Reshaping a nanobody against a HicA family toxin

The starting design is a 113-residue nanobody that rests its three binding loops, CDR1, CDR2 and CDR3, against an addiction module toxin of the HicA family from the Patescibacteria group. Every structure and binding outcome here is computed rather than measured.

Target sequence: MTRLPAITHREVIKAARKLGFLKDHQRGSHLVMRNPQNKLRVVIPIHAGRTLKKGTLKGILQDLEISTKDFVKLLKTKK

Starting nanobody: DVQLVESGGGLVQPGGSLRLSCAASESISDFPSLAWYRQGPGEQRELVAVIRKDGSTEYADSVKGRFTISRDNAKNMVYLLMSNLRPEDTAVYYCNRRNFLPWGQGTQVTVSS

This is the structural model for those sequences.
Amino acid sequence: MTRLPAITHREVIKAARKLGFLKDHQRGSHLVMRNPQNKLRVVIPIHAGRTLKKGTLKGILQDLEISTKDFVKLLKTKK
Amino acid sequence: DVQLVESGGGLVQPGGSLRLSCAASESISDFPSLAWYRQGPGEQRELVAVIRKDGSTEYADSVKGRFTISRDNAKNMVYLLMSNLRPEDTAVYYCNRRNFLPWGQGTQVTVSS
């Protein structure tokens, strides 16, 4: 069982950018990112200084179509 | 880390059929999705077909009813069965995880009389 780390919006945005997602627009505290090659879309809550709830993070990973293992690996990759 | 190698391309006449194969270097059972893409001469790469872990599929409008994506987790294989091929299906075909950026060499499909 891969443990989900305590993650902020910054780490999610970083992982999404490594996968090729680009910022599309923001509606209030929610950032929409899209990947033009695979047509995926993700919505990321932006809350400064707060970690994402585990349920919210799980939903984001489902929208990115990556496993928790993939996500952790992306965060450990340099740049 | 995961390598995906495409094969099965070739020259085929219009109306013909061809099955492409994609071999993975490790287990694909945990991948949320796998996909086929193609890039024709002078064109941008386009998403052709997706198969998800739960077995659901998705196709580009241009290939619906003619192409079928499938996977065999025991063999670590993904397939694309192409039927009723047309000259506009001529392209290099790529297999990839839907979010995996590095591309393999692809396999050339040429539909010509």
């Amino acid at each position: 069982m891969t443990r989900l780390p305590a993650i902020t919006h910054r780490e999610v945005i970083k992982a999404a950018r490594k996968l090729g997602f680009l910022k599309d627009h923001q509606r209030g505290s929610h950032l929409v990112m899209r990947n033009p090659q695979n047509k995926l879309r993700v919505v990321i809550p932006i809350h400064a200084g707060r970690t994402l709830k585990k349920g919210t993070l799980k939903g984001i990973l489902q929208d990115l179509e990556i496993s928790t293992k993939d996500f952790v690996k992306l965060l450990k990759t340099k740049k | 880390d995961v390598q995906l190698v495409e094969s099965g391309g070739g020259l085929v006449q219009p109306g013909g059929s061809l099955r492409l194969s994609c071999a993975a270097s490790e287990s694909i059972s945990d991948f949320p999705s796998l996909a086929w893409y193609r890039q024709g001469p002078g064109e941008q790469r386009e998403l052709v077909a997706v198969i998800r872990k739960d077995g659901s599929t998705e196709y580009a409008d241009s290939v619906k009813g003619r192409f079928t994506i499938s996977r065999d987790n025991a063999k670590n294989m993904v397939y694309l069965l192409m039927s009723n091929l047309r000259p506009e299906d001529t392209a290099v075909y790529y297999c990839n995880r839907r979010n995996f950026l590095p591309w393999g060499q692809g396999t050339q499909v040429t539909v010509s009389s």

Residues are numbered sequentially along each chain, not by an antibody scheme. The target's loop residue Glu65 forms salt bridges with the binder's Arg52 and Arg98, hydrogen bonds with its Ser33 and touches its Pro32. Binder Arg98 and Asn99 hydrogen bond to Asn38 in another target loop. On a target helix, Asp70 pairs with binder Arg97, and Lys73 with binder Asp1. Each mutant is compared with the parent sequence, the best design so far, which changes only when a mutant improves on it.

Problem: Predict the consequence of P32K, R52T and N99L for target engagement.

Solution: Engagement is predicted to weaken. The swaps, one in each CDR, remove a proline lying against target Glu65 and Ile66, a salt bridge to Glu65, and an amide that hydrogen bonds to target Asn38 and the Leu64 backbone. The mutant cannot be placed reliably, and no single swap can be blamed.

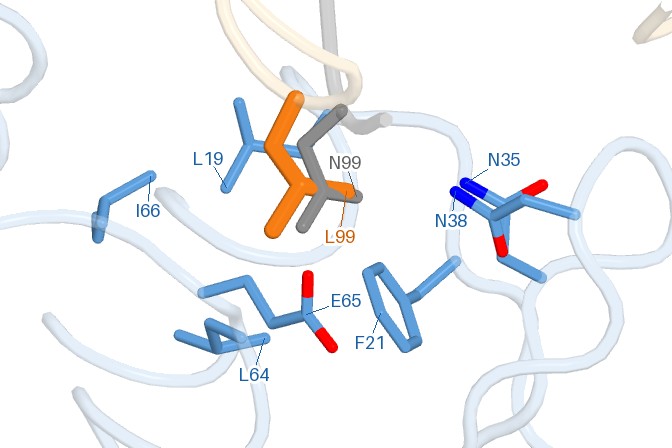
Binder swap N99L near target Asn38 and Leu64, with the old side chain gray, the new one orange and target residues blue. Here and below, any dashes link polar atoms that lie close in one sampled model; some don't hold up in repeat predictions, and the text doesn't count them.

Problem: Could you check whether P32N with N99M gives the target a stronger partner than the parent sequence?

Solution: No, a weaker one is predicted. Methionine cannot reproduce the side-chain hydrogen bonding of binder Asn99, and losing the proline may loosen CDR1. Both are inferences, as the new contacts are uncertain.

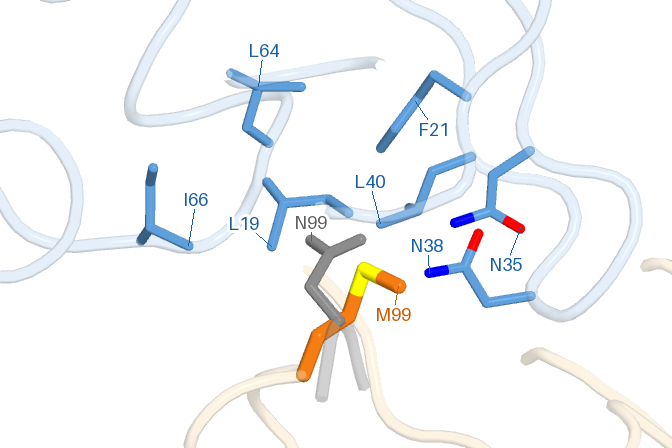
Binder swap N99M near target Asn35, Asn38 and Leu64.

Problem: The mutant with R52K, R97V and N99M binds about as well as the parent sequence. True or false?

Solution: False; it is predicted to bind worse. Lysine keeps the charge that faced target Glu65, but valine cannot form a salt bridge with target Asp70, and binder Asn99 is lost again. No dependable binding position emerges.

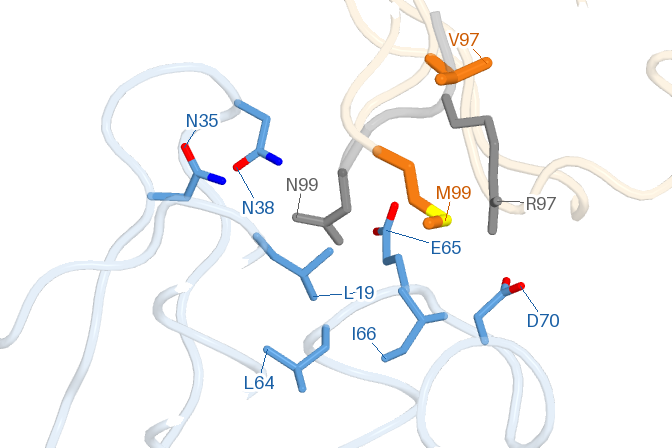
Binder swaps N99M and R97V near target Asn38, Leu64 and Asp70.

Problem: Is binding enhanced by F100Y?

Solution: Yes, predicted binding is enhanced. Phe100 in CDR3 has no consistent contact with the target. Tyrosine lies against target Ile66 and Asp70 and hydrogen bonds to Asp70 and the Ser67 backbone, so its hydroxyl plausibly anchors the ring at this partly polar surface. F100Y joins the parent sequence.

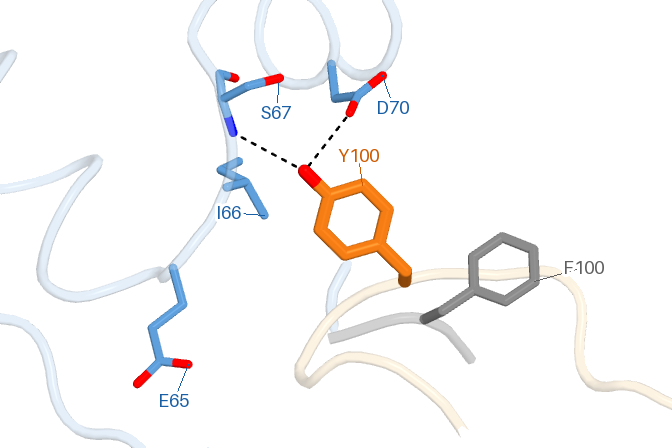
Binder swap F100Y near target Ile66, Ser67 and Asp70.

Problem: If N99H were adopted, would it be worth keeping?

Solution: No, predicted binding declines. In the new parent sequence, Asn99 touches target Leu19 and Phe21 while keeping its hydrogen bonds. Histidine is also polar, but its ring may fit poorly there; its placement is unresolved.

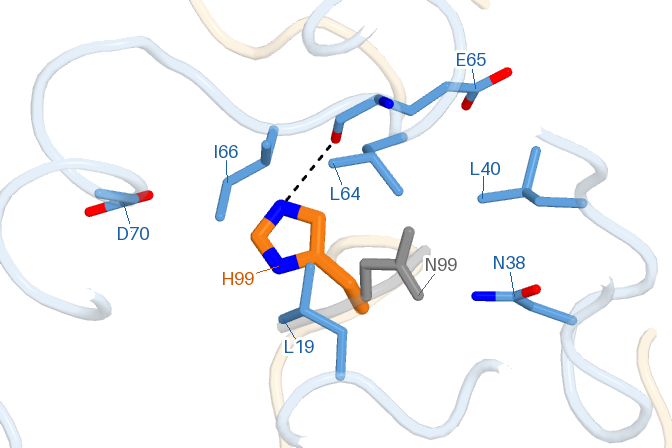
Binder swap N99H near target Leu19, Asn38 and Leu64.

Problem: Predict what Y100S does to target engagement.

Solution: Weaker engagement is expected. Serine retains a hydroxyl but lacks the ring that covers target Ile66 and Asp70. Its contacts are uncertain, but the result suggests that a hydroxyl on a short side chain is not enough.

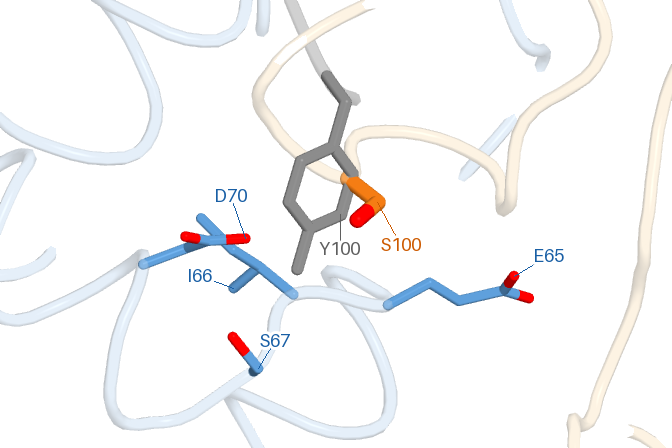
Binder swap Y100S near target Ile66, Ser67 and Asp70.

Problem: Does P32N with R98Y give the target a stronger partner?

Solution: No, a far weaker one is predicted. Binder Pro32 touches target Glu65, while Arg98 pairs with that glutamate and contacts target Leu40 and the Asn38 backbone. Tyrosine substitutes a stiff, uncharged ring, but without a trustworthy arrangement either swap could be responsible.

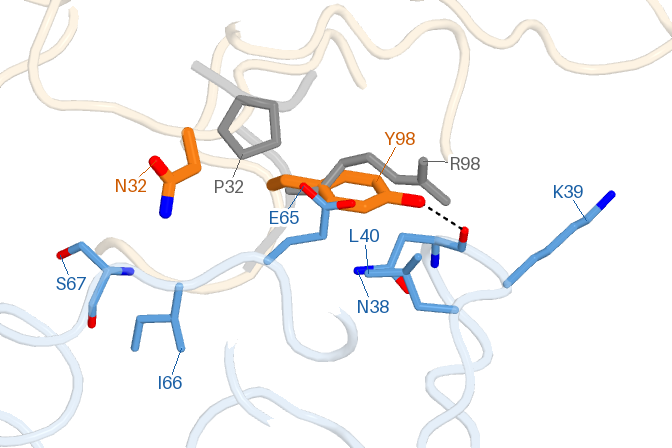
Binder swaps R98Y and P32N near target Asn38, Leu40 and Glu65.

Problem: Together, P32L, S33L and R98N leave binding about the same. True or false?

Solution: False; modelled binding is much worse. All three original residues contact target Glu65, and the replacements find no clear footing. Placing leucines beside a carboxylate while removing a hydrogen bond and a salt bridge is probably unfavorable.

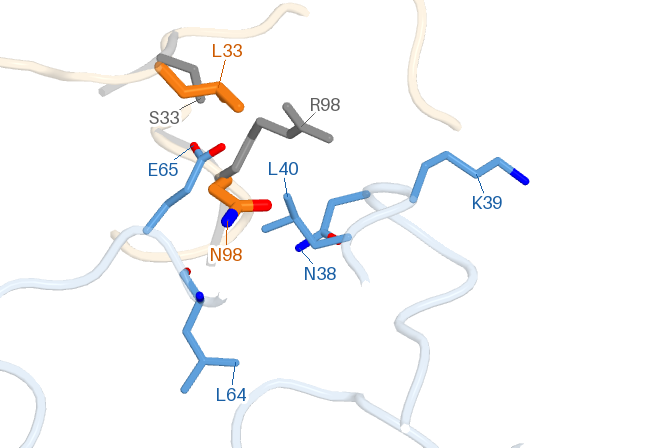
Binder swaps R98N and S33L, laid onto the parent's pose, near target Asn38, Leu40 and Glu65.

Problem: Is binding enhanced by R97F?

Solution: No, it is predicted to be greatly diminished. Binder Arg97 only grazes target Asp70 in this parent sequence, and the mutant's position is uncertain, so the contacts do not explain so large a loss. Positive charge near the aspartate may matter, or the arginine may help shape CDR3.

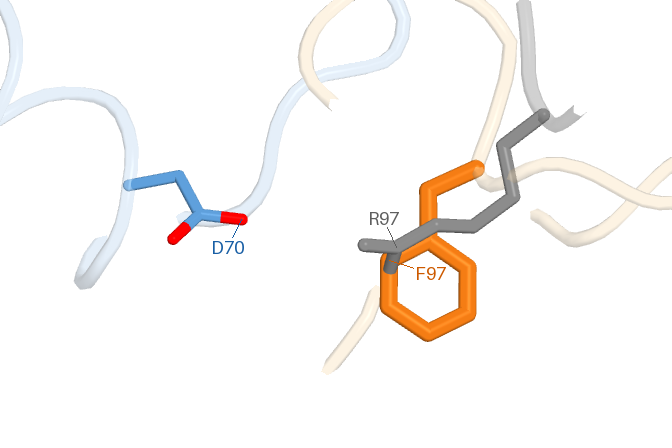
Binder swap R97F near target Asp70.

Problem: If S33A, N99S and L101P were adopted, would they be worth keeping?

Solution: Yes, predicted binding improves. Binder Ser99 trades the asparagine's contacts for hydrogen bonds to the target's Leu19 backbone and strand residue Asn35. Binder Pro101 rests on the target's helical Lys18 and Leu74, whereas leucine made no lasting contact. Binder Ala33 gives up a hydrogen bond and just brushes target Glu65.

Elsewhere, binder Pro32 gains contact with target Ile66 and Ser67, framework Tyr37 meets target Gln37, and binder Arg98 loses its bond to the target's Asn38 backbone. A smaller residue and a rigid proline may reseat CDR3, though no swap earns the credit alone. All three carry forward.

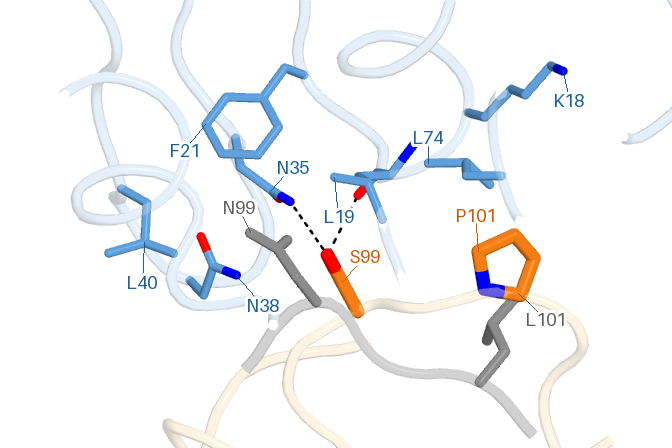
Binder swaps N99S and L101P near target Lys18, Leu19, Asn35 and Leu74.

Problem: Predict the consequence of F31W, A33L and Y100E.

Solution: Much weaker engagement is expected. Binder Tyr100 now lies against target Leu19, Asp70 and Leu74 and hydrogen bonds to the Asp70 backbone. Glutamate removes the ring and could repel that aspartate. The CDR1 swaps enlarge residues that only skim the target, and the resulting fit is unresolved.

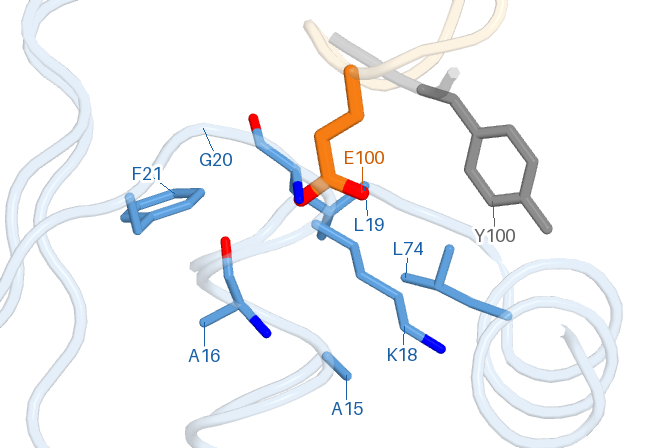
Binder swap Y100E, laid onto the parent's pose, near target Lys18, Leu19 and Leu74.

Problem: Could you check whether R98G, S99N and Y100F make a stronger partner?

Solution: No, a weaker one is predicted. Glycine gives up the arginine's contacts with target Leu40 and Glu65. Asparagine loses the serine's hydrogen bonds and only brushes the target. Phenylalanine keeps the ring contacts and adds target Lys73, but loses the bond to the Asp70 backbone. Framework Arg45 also loses its hydrogen bond to target Gln37. This mutant alone cannot show which losses matter.

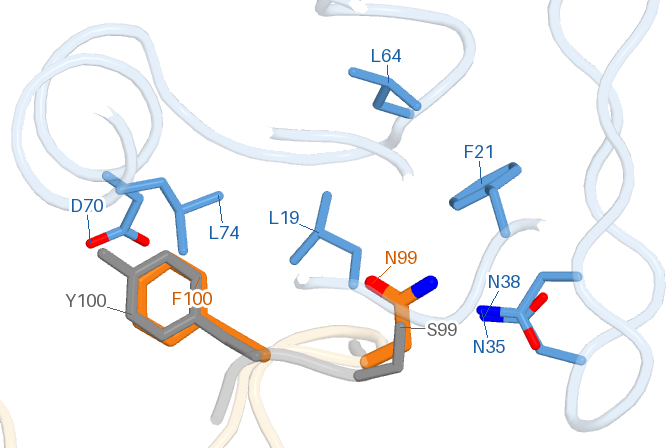
Binder swaps Y100F and S99N near target Leu19, Asn35, Asp70 and Leu74.

Problem: The mutant with E58N and R98G binds about as well as the parent sequence. True or false?

Solution: False; it is predicted to bind far better. Position 58 in CDR2 makes no regular target contact before or after. Glycine surrenders the salt bridge to target Glu65 and the contact with Leu40, while binder Ala33 settles against Glu65. These contacts hardly explain the gain. Glycine may relieve crowding or let CDR3 bend, and E58N removes a negative charge. Both swaps join the parent sequence.

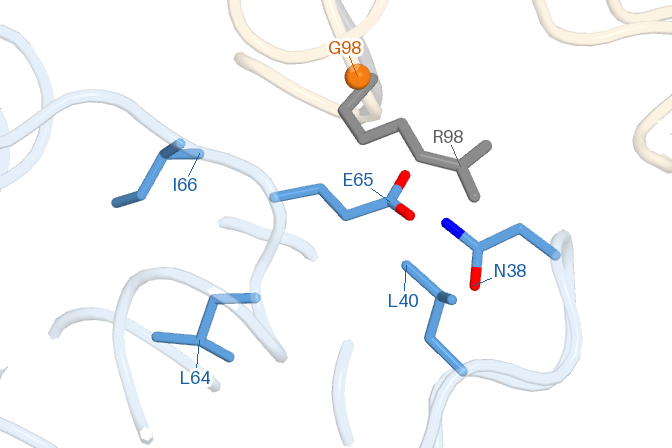
Binder swap R98G near target Asn38, Leu40 and Glu65.

Problem: Is binding enhanced by P101S?

Solution: No, predicted binding falls sharply. Proline rests on target Lys18 and Leu74, whereas the serine mutant has no well-defined placement. This lone swap suggests that the ring's nonpolar surface, its backbone restraint or both are important.

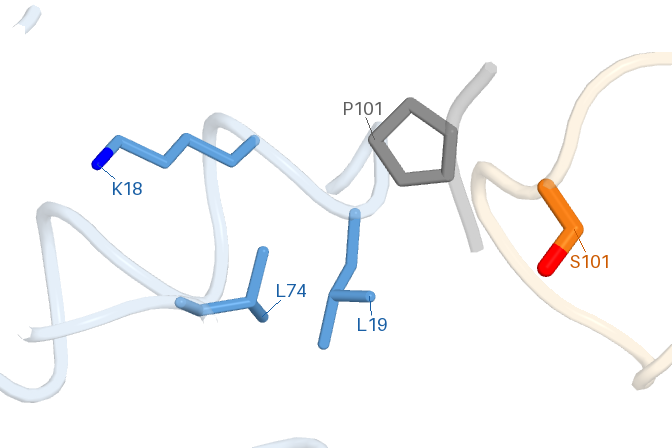
Binder swap P101S near target Lys18, Leu19 and Leu74.

Problem: Would A33I with P101L be worth keeping?

Solution: No, modelled binding declines steeply. Leucine is nonpolar but lacks proline's rigidity, and isoleucine may crowd target Glu65 where alanine fits. The new contacts are too uncertain to separate these ideas.

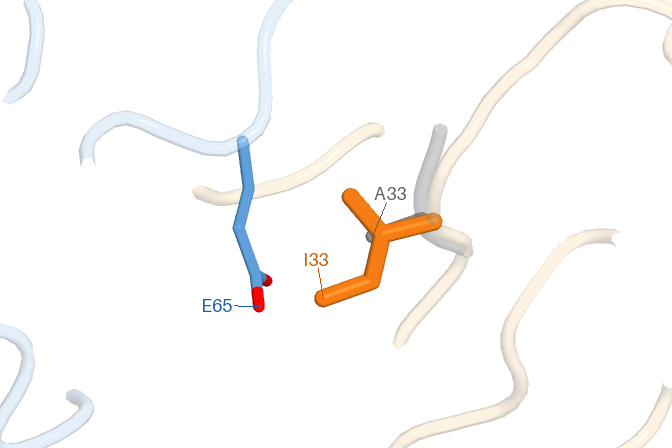
Binder swap A33I, laid onto the parent's pose, near target Glu65.

Problem: Predict how V50I with P101R affects engagement.

Solution: Far weaker engagement is expected. Val50 in CDR2 has no stable target contact, so putting a long, positive arginine near target Lys18 in place of proline is the likelier cause. No reliable structure is available to confirm it.

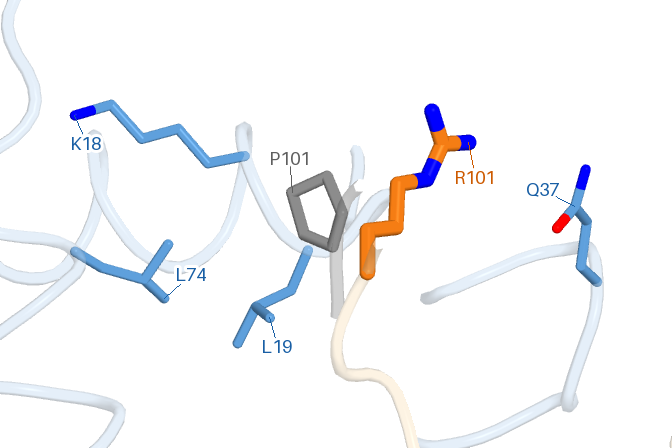
Binder swap P101R near target Lys18, Gln37 and Leu74.

Problem: Does S99N with Y100F give the target a stronger partner?

Solution: No, a much weaker one is predicted. Asparagine keeps the bond to the target's Leu19 backbone but loses Asn35. Phenylalanine touches target Asp70, Lys73 and Leu74 but loses Leu19 and the Asp70 backbone bond. Binder Pro101 also comes away from target Lys18 and Leu74, suggesting that these three CDR3 residues work as a unit. The same pair may explain why the earlier mutant combining it with R98G fared poorly.

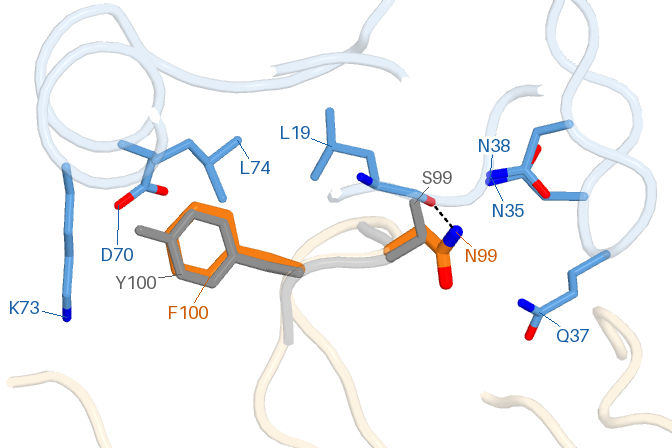
Binder swaps Y100F and S99N near target Leu19, Asn35, Asp70 and Lys73.

Problem: Together, R97Y, S99R and P101N leave binding about the same. True or false?

Solution: False; computed binding is far worse. Binder Arg97 sits near the like charge of target Lys73 but forms a salt bridge with Asp70, which tyrosine cannot do. The small serine and rigid proline go too, so any of the swaps could contribute, and no convincing arrangement appears.

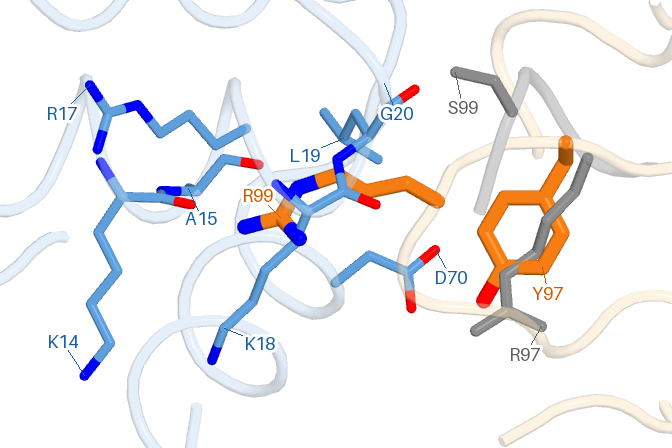
Binder swaps S99R and R97Y, laid onto the parent's pose, near target Lys18, Leu19 and Asp70.

The best design overall carries S33A, E58N, R98G, N99S, F100Y and L101P. It is predicted to bind far better than the start, with a confidently modelled interface.

Final nanobody: DVQLVESGGGLVQPGGSLRLSCAASESISDFPALAWYRQGPGEQRELVAVIRKDGSTNYADSVKGRFTISRDNAKNMVYLLMSNLRPEDTAVYYCNRGSYPPWGQGTQVTVSS

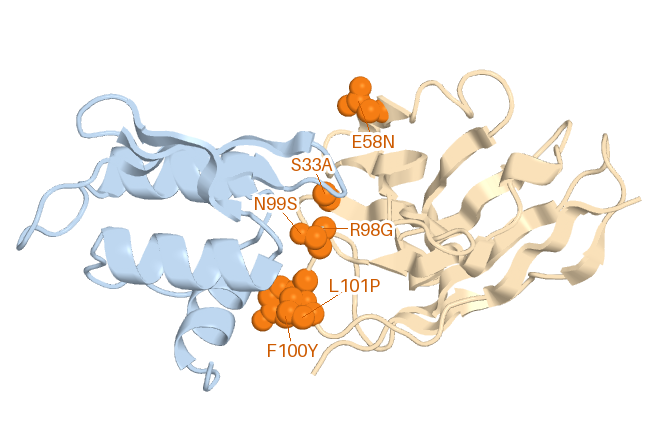
The final complex, with the target pale blue, the binder pale orange and side chains that differ from the start as orange spheres.

Against this target, the predictions favor a CDR3 with small, polar Ser99 bonding to target Asn35 and the Leu19 backbone, Tyr100 offering both ring and hydroxyl around target Leu19, Asp70 and Leu74, and rigid Pro101 against target Lys18 and Leu74. Glycine suits binder position 98, though its benefit appears only alongside E58N.

Around that core, they favor positive Arg97 and Arg52 opposite target Asp70 and Glu65, and compact Pro32 and Ala33 beside that glutamate. Framework Tyr37, Arg45 and Leu47, never varied here, hold the target's Gln37 and Asn38 loop. The predictions argue against an aromatic residue at binder position 97, larger side chains at 99, and giving up Tyr100 or Pro101. Replacing Pro32 or adding bulk at 33 also looks unfavorable, though that evidence comes only from combined swaps.